# Fitting a helical minibinder to a bacterial cytoplasmic protein

The residue to look at first is an arginine on one of the target's helices. In the starting complex it hydrogen bonds to a binder serine, forms a salt bridge with a glutamate and lies against a phenylalanine. The target is a bacterial cytoplasmic protein, or possibly one domain of it, and the binder has 63 residues.

Target sequence: MSGPILSVKFFQTEAGNEPVRDILRDLPPEDRKIIGTDIKEVQFGWPLGMPLVRKIEKDLWEVRSHLERRIFRVLYTVVDNQMVLLHAFIKKSQGTPRHDLEIARTRKNKL

Starting binder: MSDLEKFKEKALKEYLKQKGNKDLEQIKALFNTLIDKSEAIFFISMFIDMTEEELEKAYEESV

Structure prediction before any mutation:
């Protein structure tokens, strides 16, 4: 089996925090396993699209993980074959909220 | 073999024990991309029924 097309990396703030890692750590173990499997599928199948991945804009995509009662979103970019996890949140409405988009864009622009 | 490589071999054996051959070659290839101890422990915890604390202890035993 060939290795994955993408490696995976957490965005790290200037203070050394990894916001996506912290969000994932606070989830129930079963939810983390679903999200981990979905990230793995992106890593091995890149590039891909709906239903697992939605392209938001140039250099910005989201992984859409179906948890038991909610849809979890991980916004990411790809740099030098690295899937850089920028931001994560629970979907409350259709589309990606402007607030979450701005967080991801700001972090992407710091790469 | 480095401590991280020894740990990854142990983690892969644990994956085999818990999950059997399901996606084994893919998981092996995935684990091989993990080069940072902290990230490896976290990402491996998403595929094996072990907490980060349990994996940290397993890493220390790989020396």
């Amino acid at each position: 089996m060939s290795g994955p097309i993408l490696s995976v990396k957490f965005f790290q703030t200037e203070a050394g925090n990894e916001p996506v890692r912290d969000i994932l750590r606070d989830l129930p173990p079963e939810d983390r396993k679903i999200i981990g499997t979905d990230i793995k599928e992106v890593q091995f199948g890149w590039p891909l699209g709906m239903p697992l991945v939605r392209k938001i804009e140039k250099d910005l995509w989201e992984v859409r993980s179906h948890l038991e009662r909610r849809i979890f979103r991980v916004l990411y970019t790809v740099v030098d074959n690295q899937m850089v996890l920028l931001h994560a949140f629970i979907k409350k409405s259709q589309g990606t909220p402007r607030h979450d988009l701005e967080i991801a864009r700001t972090r992407k622009n710091k790469l | 073999m480095s401590d991280l490589e020894k740990f990854k071999e142990k983690a892969l054996k644990e994956y085999l024990k818990q999950k059997g051959n399901k996606d084994l070659e893919q998981i092996k290839a995935l684990f091989n991309t993990l080069i940072d101890k902290s990230e490896a422990i976290f990402f491996i915890s998403m595929f094996i029924d072990m907490t980060e604390e349990e994996l940290e202890k397993a890493y220390e035993e790989s020396v």

That arginine is target Arg21. Binder helix 3 runs past it and on to target Gly36, while helix 2 covers target Lys40 and Phe44. Every structure and outcome here comes from computation, not measurement.

## Mutant 1

Against the starting design, phenylalanine in place of Thr33 with tyrosine in place of Met46 is predicted to make a far poorer binder. Originally, binder Thr33 rests on target Pro4, and Met46 on target Arg32 and Gly36. The mutant cannot be placed reliably, so crowding by either new ring is only a guess. The start remains the running best.

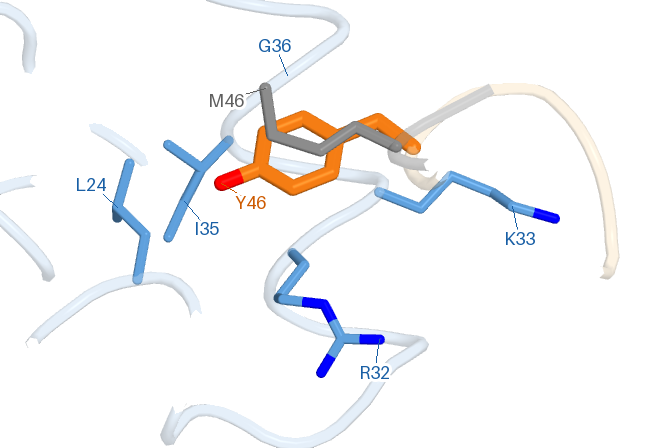
Tyrosine in place of Met46 near target Arg32 and Gly36, with the old side chain gray, the new one orange and target residues blue. In every panel, a dashed line is a polar contact in that particular model; the text goes by what most predictions agree on, which may be fewer bonds.

## Mutant 2

With serine in place of Phe42 and methionine in place of Phe43, predicted affinity falls. On helix 3, Phe42 lies against target Phe10, Arg21, Leu24 and Arg25, and Phe43 against target Val8 and Phe10. No dependable pose emerges to show which change is responsible, and both are dropped.

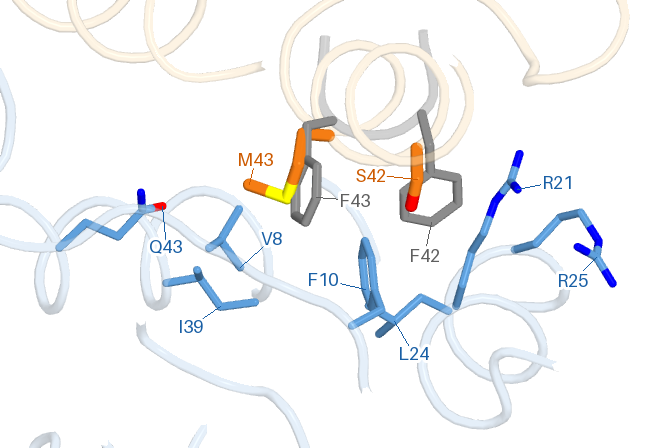
Serine in place of Phe42 and methionine in place of Phe43, near target Val8, Phe10 and Arg21.

## Mutant 3

The mutant with glutamine in place of Phe47 and serine in place of Thr51 looks like a better binder in the model. The helix 3 ring lay across target Gly36 and Lys40, whereas the amide hydrogen bonds to the Gly36 backbone, which glycine leaves accessible. Loop position 51 makes no lasting contact either way, so glutamine is the likelier contributor, though it is not tested alone. Both changes are kept.

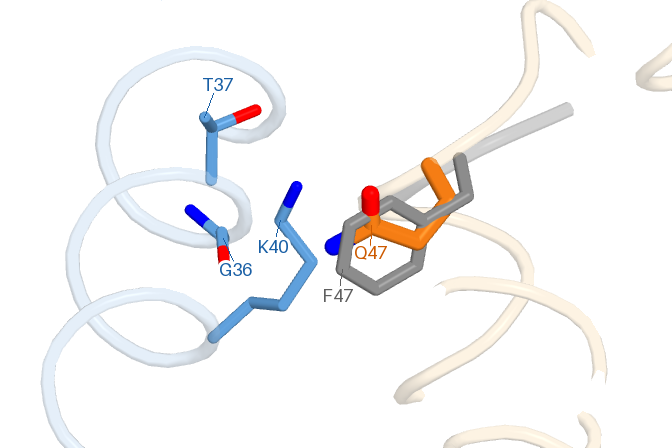
Glutamine in place of Phe47, beside target Gly36, Thr37 and Lys40.

## Mutant 4

Relative to the running best, leucine in place of Phe42 is predicted to strongly disfavor complex formation. Leucine still meets target Phe10 and Arg21 but misses Leu24 and Arg25, and binder Glu39 loses a salt bridge to target Lys9. New packing by binder Met46 and Glu52 apparently does not compensate. Phe42 stays.

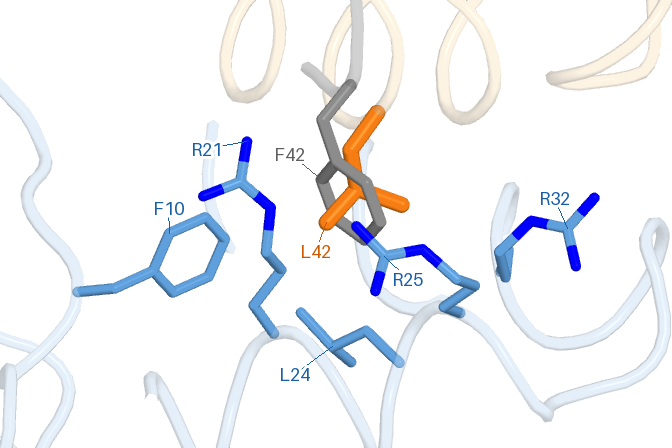
Leucine in place of Phe42, among target Phe10, Arg21, Leu24 and Arg25.

## Mutant 5

Asparagine in place of Ala29, with tyrosine in place of Met46, is expected to leave a much poorer binder. In the running best, Ala29 on helix 2 touches target Phe44, while the mutant has no trustworthy pose. The tyrosine, shared with mutant 1, is the obvious suspect but is not isolated. Neither change is kept.

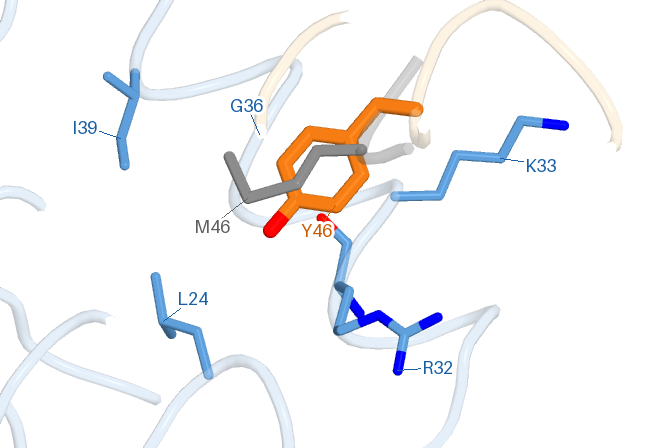
Tyrosine in place of Met46, near target Leu24, Arg32 and Gly36.

## Mutant 6

With lysine in place of Met46, computed affinity falls steeply. The complex no longer models convincingly, and this time position 46 alone is responsible. Methionine fits against target Arg32 and Gly36, and I would infer that the spot prefers a flexible, uncharged chain to either a charge or a broad ring. Met46 stays.

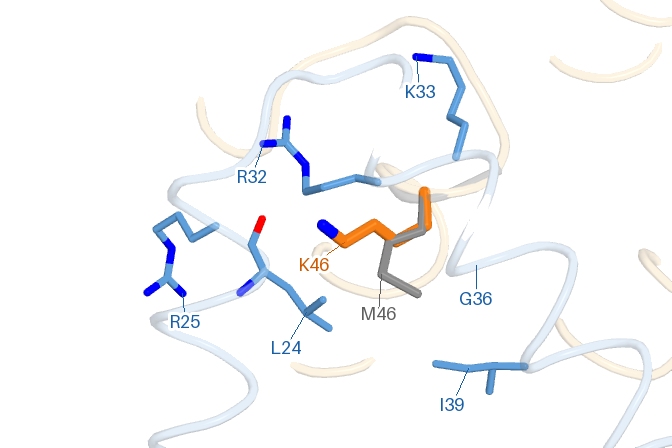
Lysine in place of Met46, laid onto the earlier design's pose near target Leu24, Arg32 and Gly36.

## Mutant 7

The mutant with aspartate in place of Glu52 models as a far worse binder. From helix 4, glutamate forms salt bridges with target Arg21 and Arg25, but aspartate only grazes target Arg25 and Arg32. The charge is the same, so the missing methylene probably costs the reach those bridges need. Glu52 is retained.

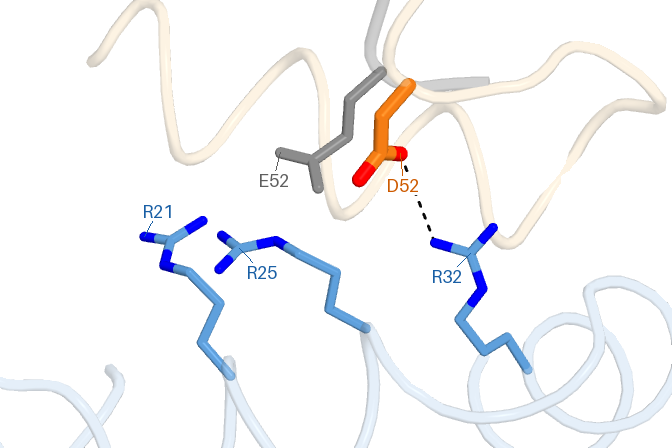
Aspartate in place of Glu52, near target Arg21, Arg25 and Arg32.

## Mutant 8

Glutamine in place of Phe43 is predicted to favor complex formation. The ring sat on target Val8 and Phe10, while the amide merely brushes Val8 and the target's own Gln43. Elsewhere, binder Ser45 gains a backbone hydrogen bond with target Arg32, Ile27 takes over from Gln26 and Leu30 against target Lys40, and Glu39 loses its bridge to target Lys9. The local contacts do not explain the gain, which may reflect a reseating of the binder. The change is carried forward.

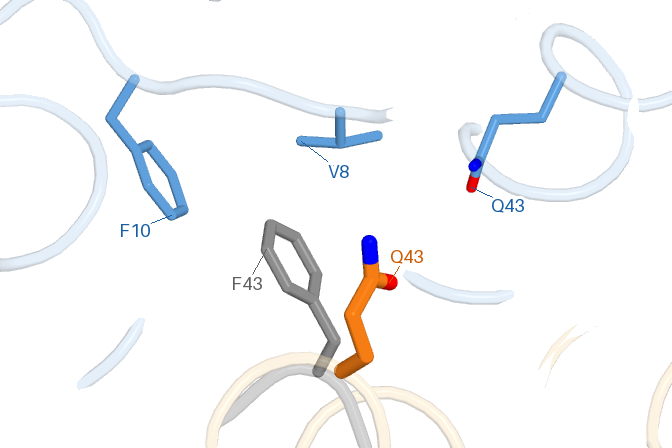
Glutamine in place of Phe43, near target Val8, Phe10 and Gln43.

## Mutant 9

Phenylalanine in place of Lys19, with glutamate in place of Lys22, is predicted to make a better binder. On helix 1, lysine hardly reached target Lys33 and Thr37. The ring now lies along that Lys33, which also gains a hydrogen bond from binder Gln47. Loop position 22 has no steady contact, but both changes reduce positive charge, which may suit this basic surface. The pair joins the running best.

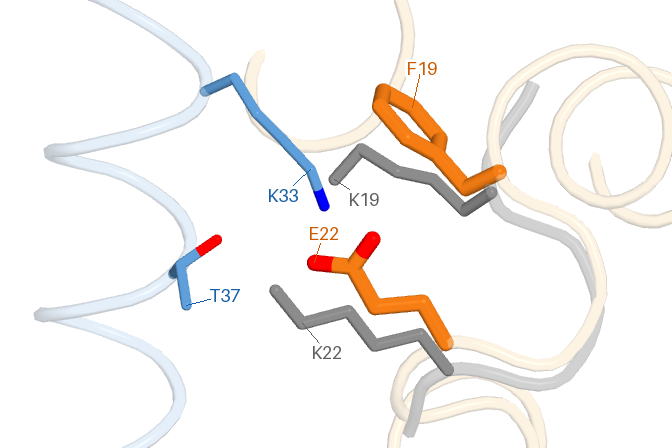
Phenylalanine in place of Lys19 and glutamate in place of Lys22, with target Lys33 and Thr37.

## Mutant 10

With methionine in place of Phe19 and aspartate in place of Glu25, predicted affinity falls. Methionine only skims target Lys33, and the hydrogen bond from binder Gln47 to that lysine disappears. Either acid at position 25 on helix 2 contacts target Met1, so the lost ring is the more plausible cause. Both changes are dropped.

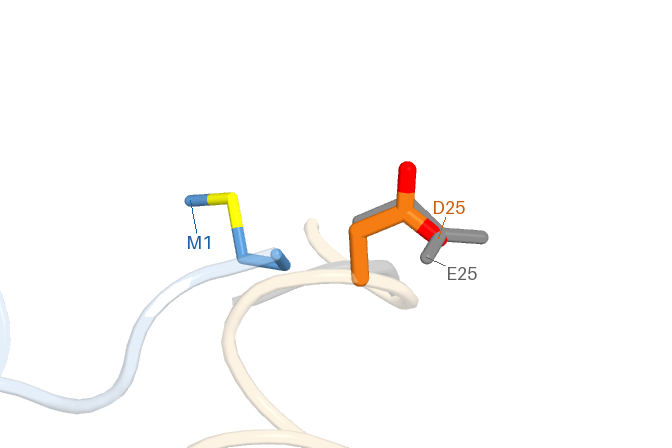
Aspartate in place of Glu25, beside target Met1.

## Mutant 11

The mutant with aspartate in place of Glu25 and phenylalanine in place of Ile27 looks like a worse binder in the model. Aspartate scarcely reaches target Met1, and the ring fails to take up isoleucine's contact with target Lys40. Binder Gln26 and Leu30 now meet that lysine, but Asp23 loses its salt bridge to it. Either change could be at fault, and neither is kept.

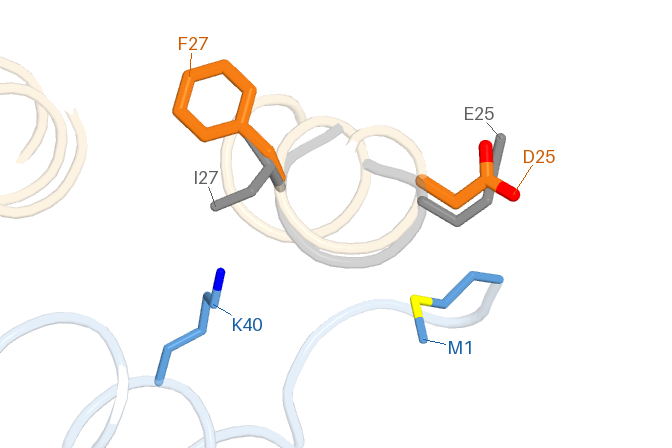
Aspartate in place of Glu25 and phenylalanine in place of Ile27, with target Met1 and Lys40.

## Mutant 12

Arginine in place of Gln47 is computed to disfavor complex formation. It trades hydrogen bonds to target Lys33 and the Gly36 backbone for bonding to target Gln43. Binder Ser38 also lets go of target Arg21, though Glu39 gains a salt bridge there. A long cation probably sits poorly between target Lys33 and Lys40. Gln47 stays.

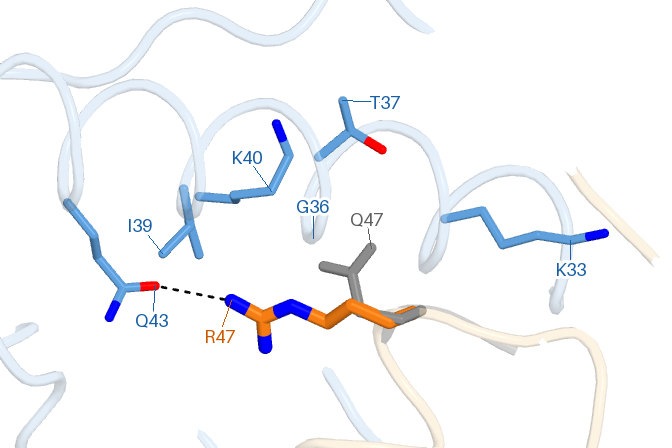
Arginine in place of Gln47, near target Lys33, Gly36, Lys40 and Gln43.

## Mutant 13

Against the running best, alanine in place of Phe42 is predicted to give a better binder. The methyl still touches target Phe10 and Arg21, giving up Leu24. Binder Gln43 now settles against target Val8 and hydrogen bonds to its backbone, although some contacts with target Arg32, Lys33 and Ile35 lapse. Perhaps removing the ring lets helix 3 approach the strand. Size alone is no explanation, since leucine fared badly, albeit with Phe43 still next door. Alanine is carried forward.

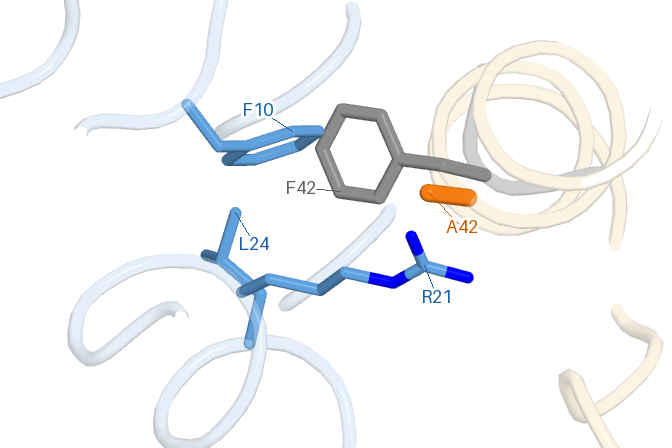
Alanine in place of Phe42, near target Phe10, Arg21 and Leu24.

## Mutant 14

With asparagine in place of Glu39, predicted affinity stays about level. The change removes a helix 3 negative charge near target Glu18, but the amide only brushes target Val8, Phe10 and Arg21, and binder Met46 loses contact with target Leu24. These effects may cancel. Glu39 remains.

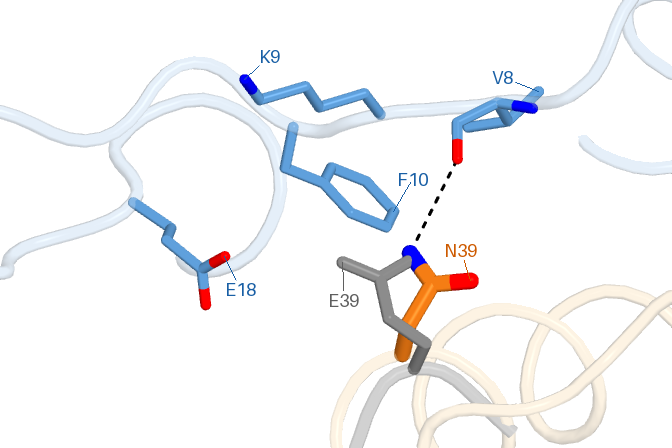
Asparagine in place of Glu39, near target Val8, Phe10 and Glu18.

## Mutant 15

The mutant with methionine in place of Ala11 models as neither better nor worse than the running best. That fits a helix 1 position where neither side chain keeps contact with the target. The change is not kept.

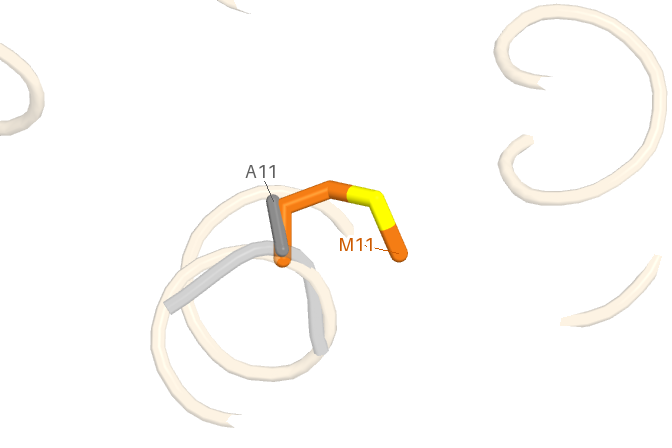
Methionine in place of Ala11, with no target residue close enough to draw.

## Mutant 16

Methionine in place of Ala29 is predicted to leave complex formation essentially unaffected. It keeps the contact with target Phe44 and adds Met1, Ser2 and Gly3, while binder Glu25 loses target Met1. A chain end is often mobile, so touching it may earn little. Ala29 stays.

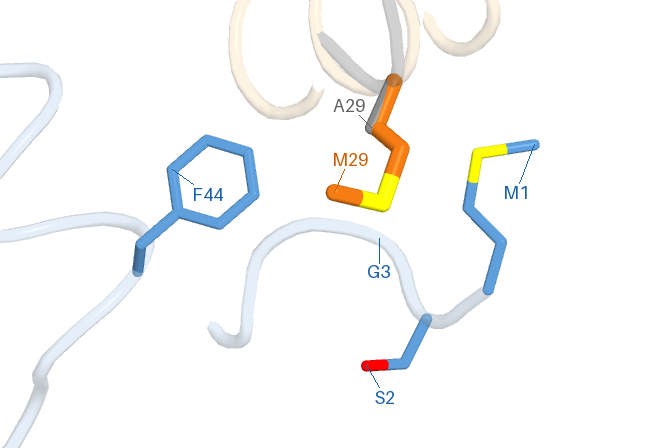
Methionine in place of Ala29, beside target Met1, Ser2, Gly3 and Phe44.

## Mutant 17

Aspartate in place of both Ile27 and Glu39 is expected to leave a far poorer binder. Ile27 lay against target Lys40 and Glu39 near target Glu18, but the mutant gives no reliable pose to compare. Lost nonpolar packing or aspartate's low helix propensity could contribute. Both changes are dropped.

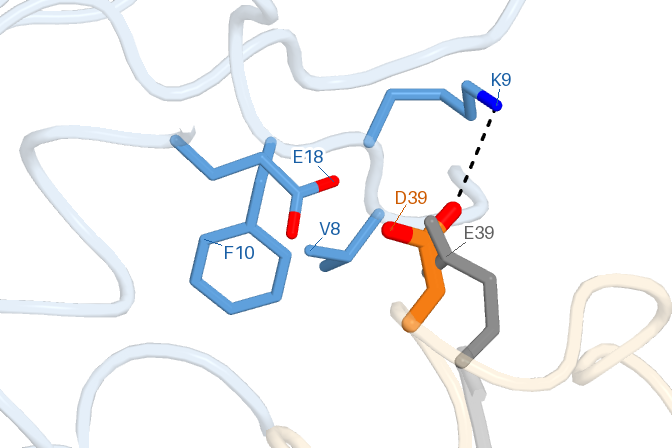
Aspartate in place of Glu39, near target Val8, Lys9, Phe10 and Glu18.

## What the target wants

The best design is mutant 13, predicted to bind far better than the start, with a confidently modelled interface. It carries Phe19, Glu22, Ala42, Gln43, Gln47 and Ser51.

Final binder: MSDLEKFKEKALKEYLKQFGNEDLEQIKALFNTLIDKSEAIAQISMQIDMSEEELEKAYEESV

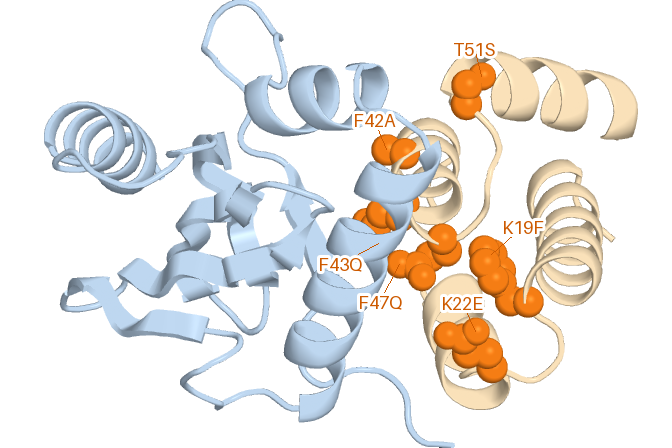
The whole final complex, target pale blue and binder pale orange, with side chains that differ from the start as orange spheres.

The predictions favor a helix 3 with small or neutral polar residues where it began with aromatics: Ala42 against target Phe10 and Arg21, and Gln43 and Gln47 bonding to the target backbone at Val8 and Gly36. Between them they favor the flexible, nonpolar Met46 over target Leu24, Arg32 and Gly36. The target's arginines take hydrogen bonds from binder Ser38 and Ser45, and Glu52 supplies an acid long enough to bridge Arg21 and Arg25.

Binder Gln26, Ala29 and Leu30 cover target Phe44, and Asp23 pairs with target Lys40. Nonpolar packing along the target's lysines, Phe19 on Lys33 and Ile27 on Lys40, also appears favored, though that evidence comes from paired changes.

The predictions argue against positive charge at binder positions 46 and 47, a shorter acid at 52, leucine at 42 (at least beside Phe43), and probably tyrosine at 46. Extra bulk at 11 or 29 brings no predicted benefit.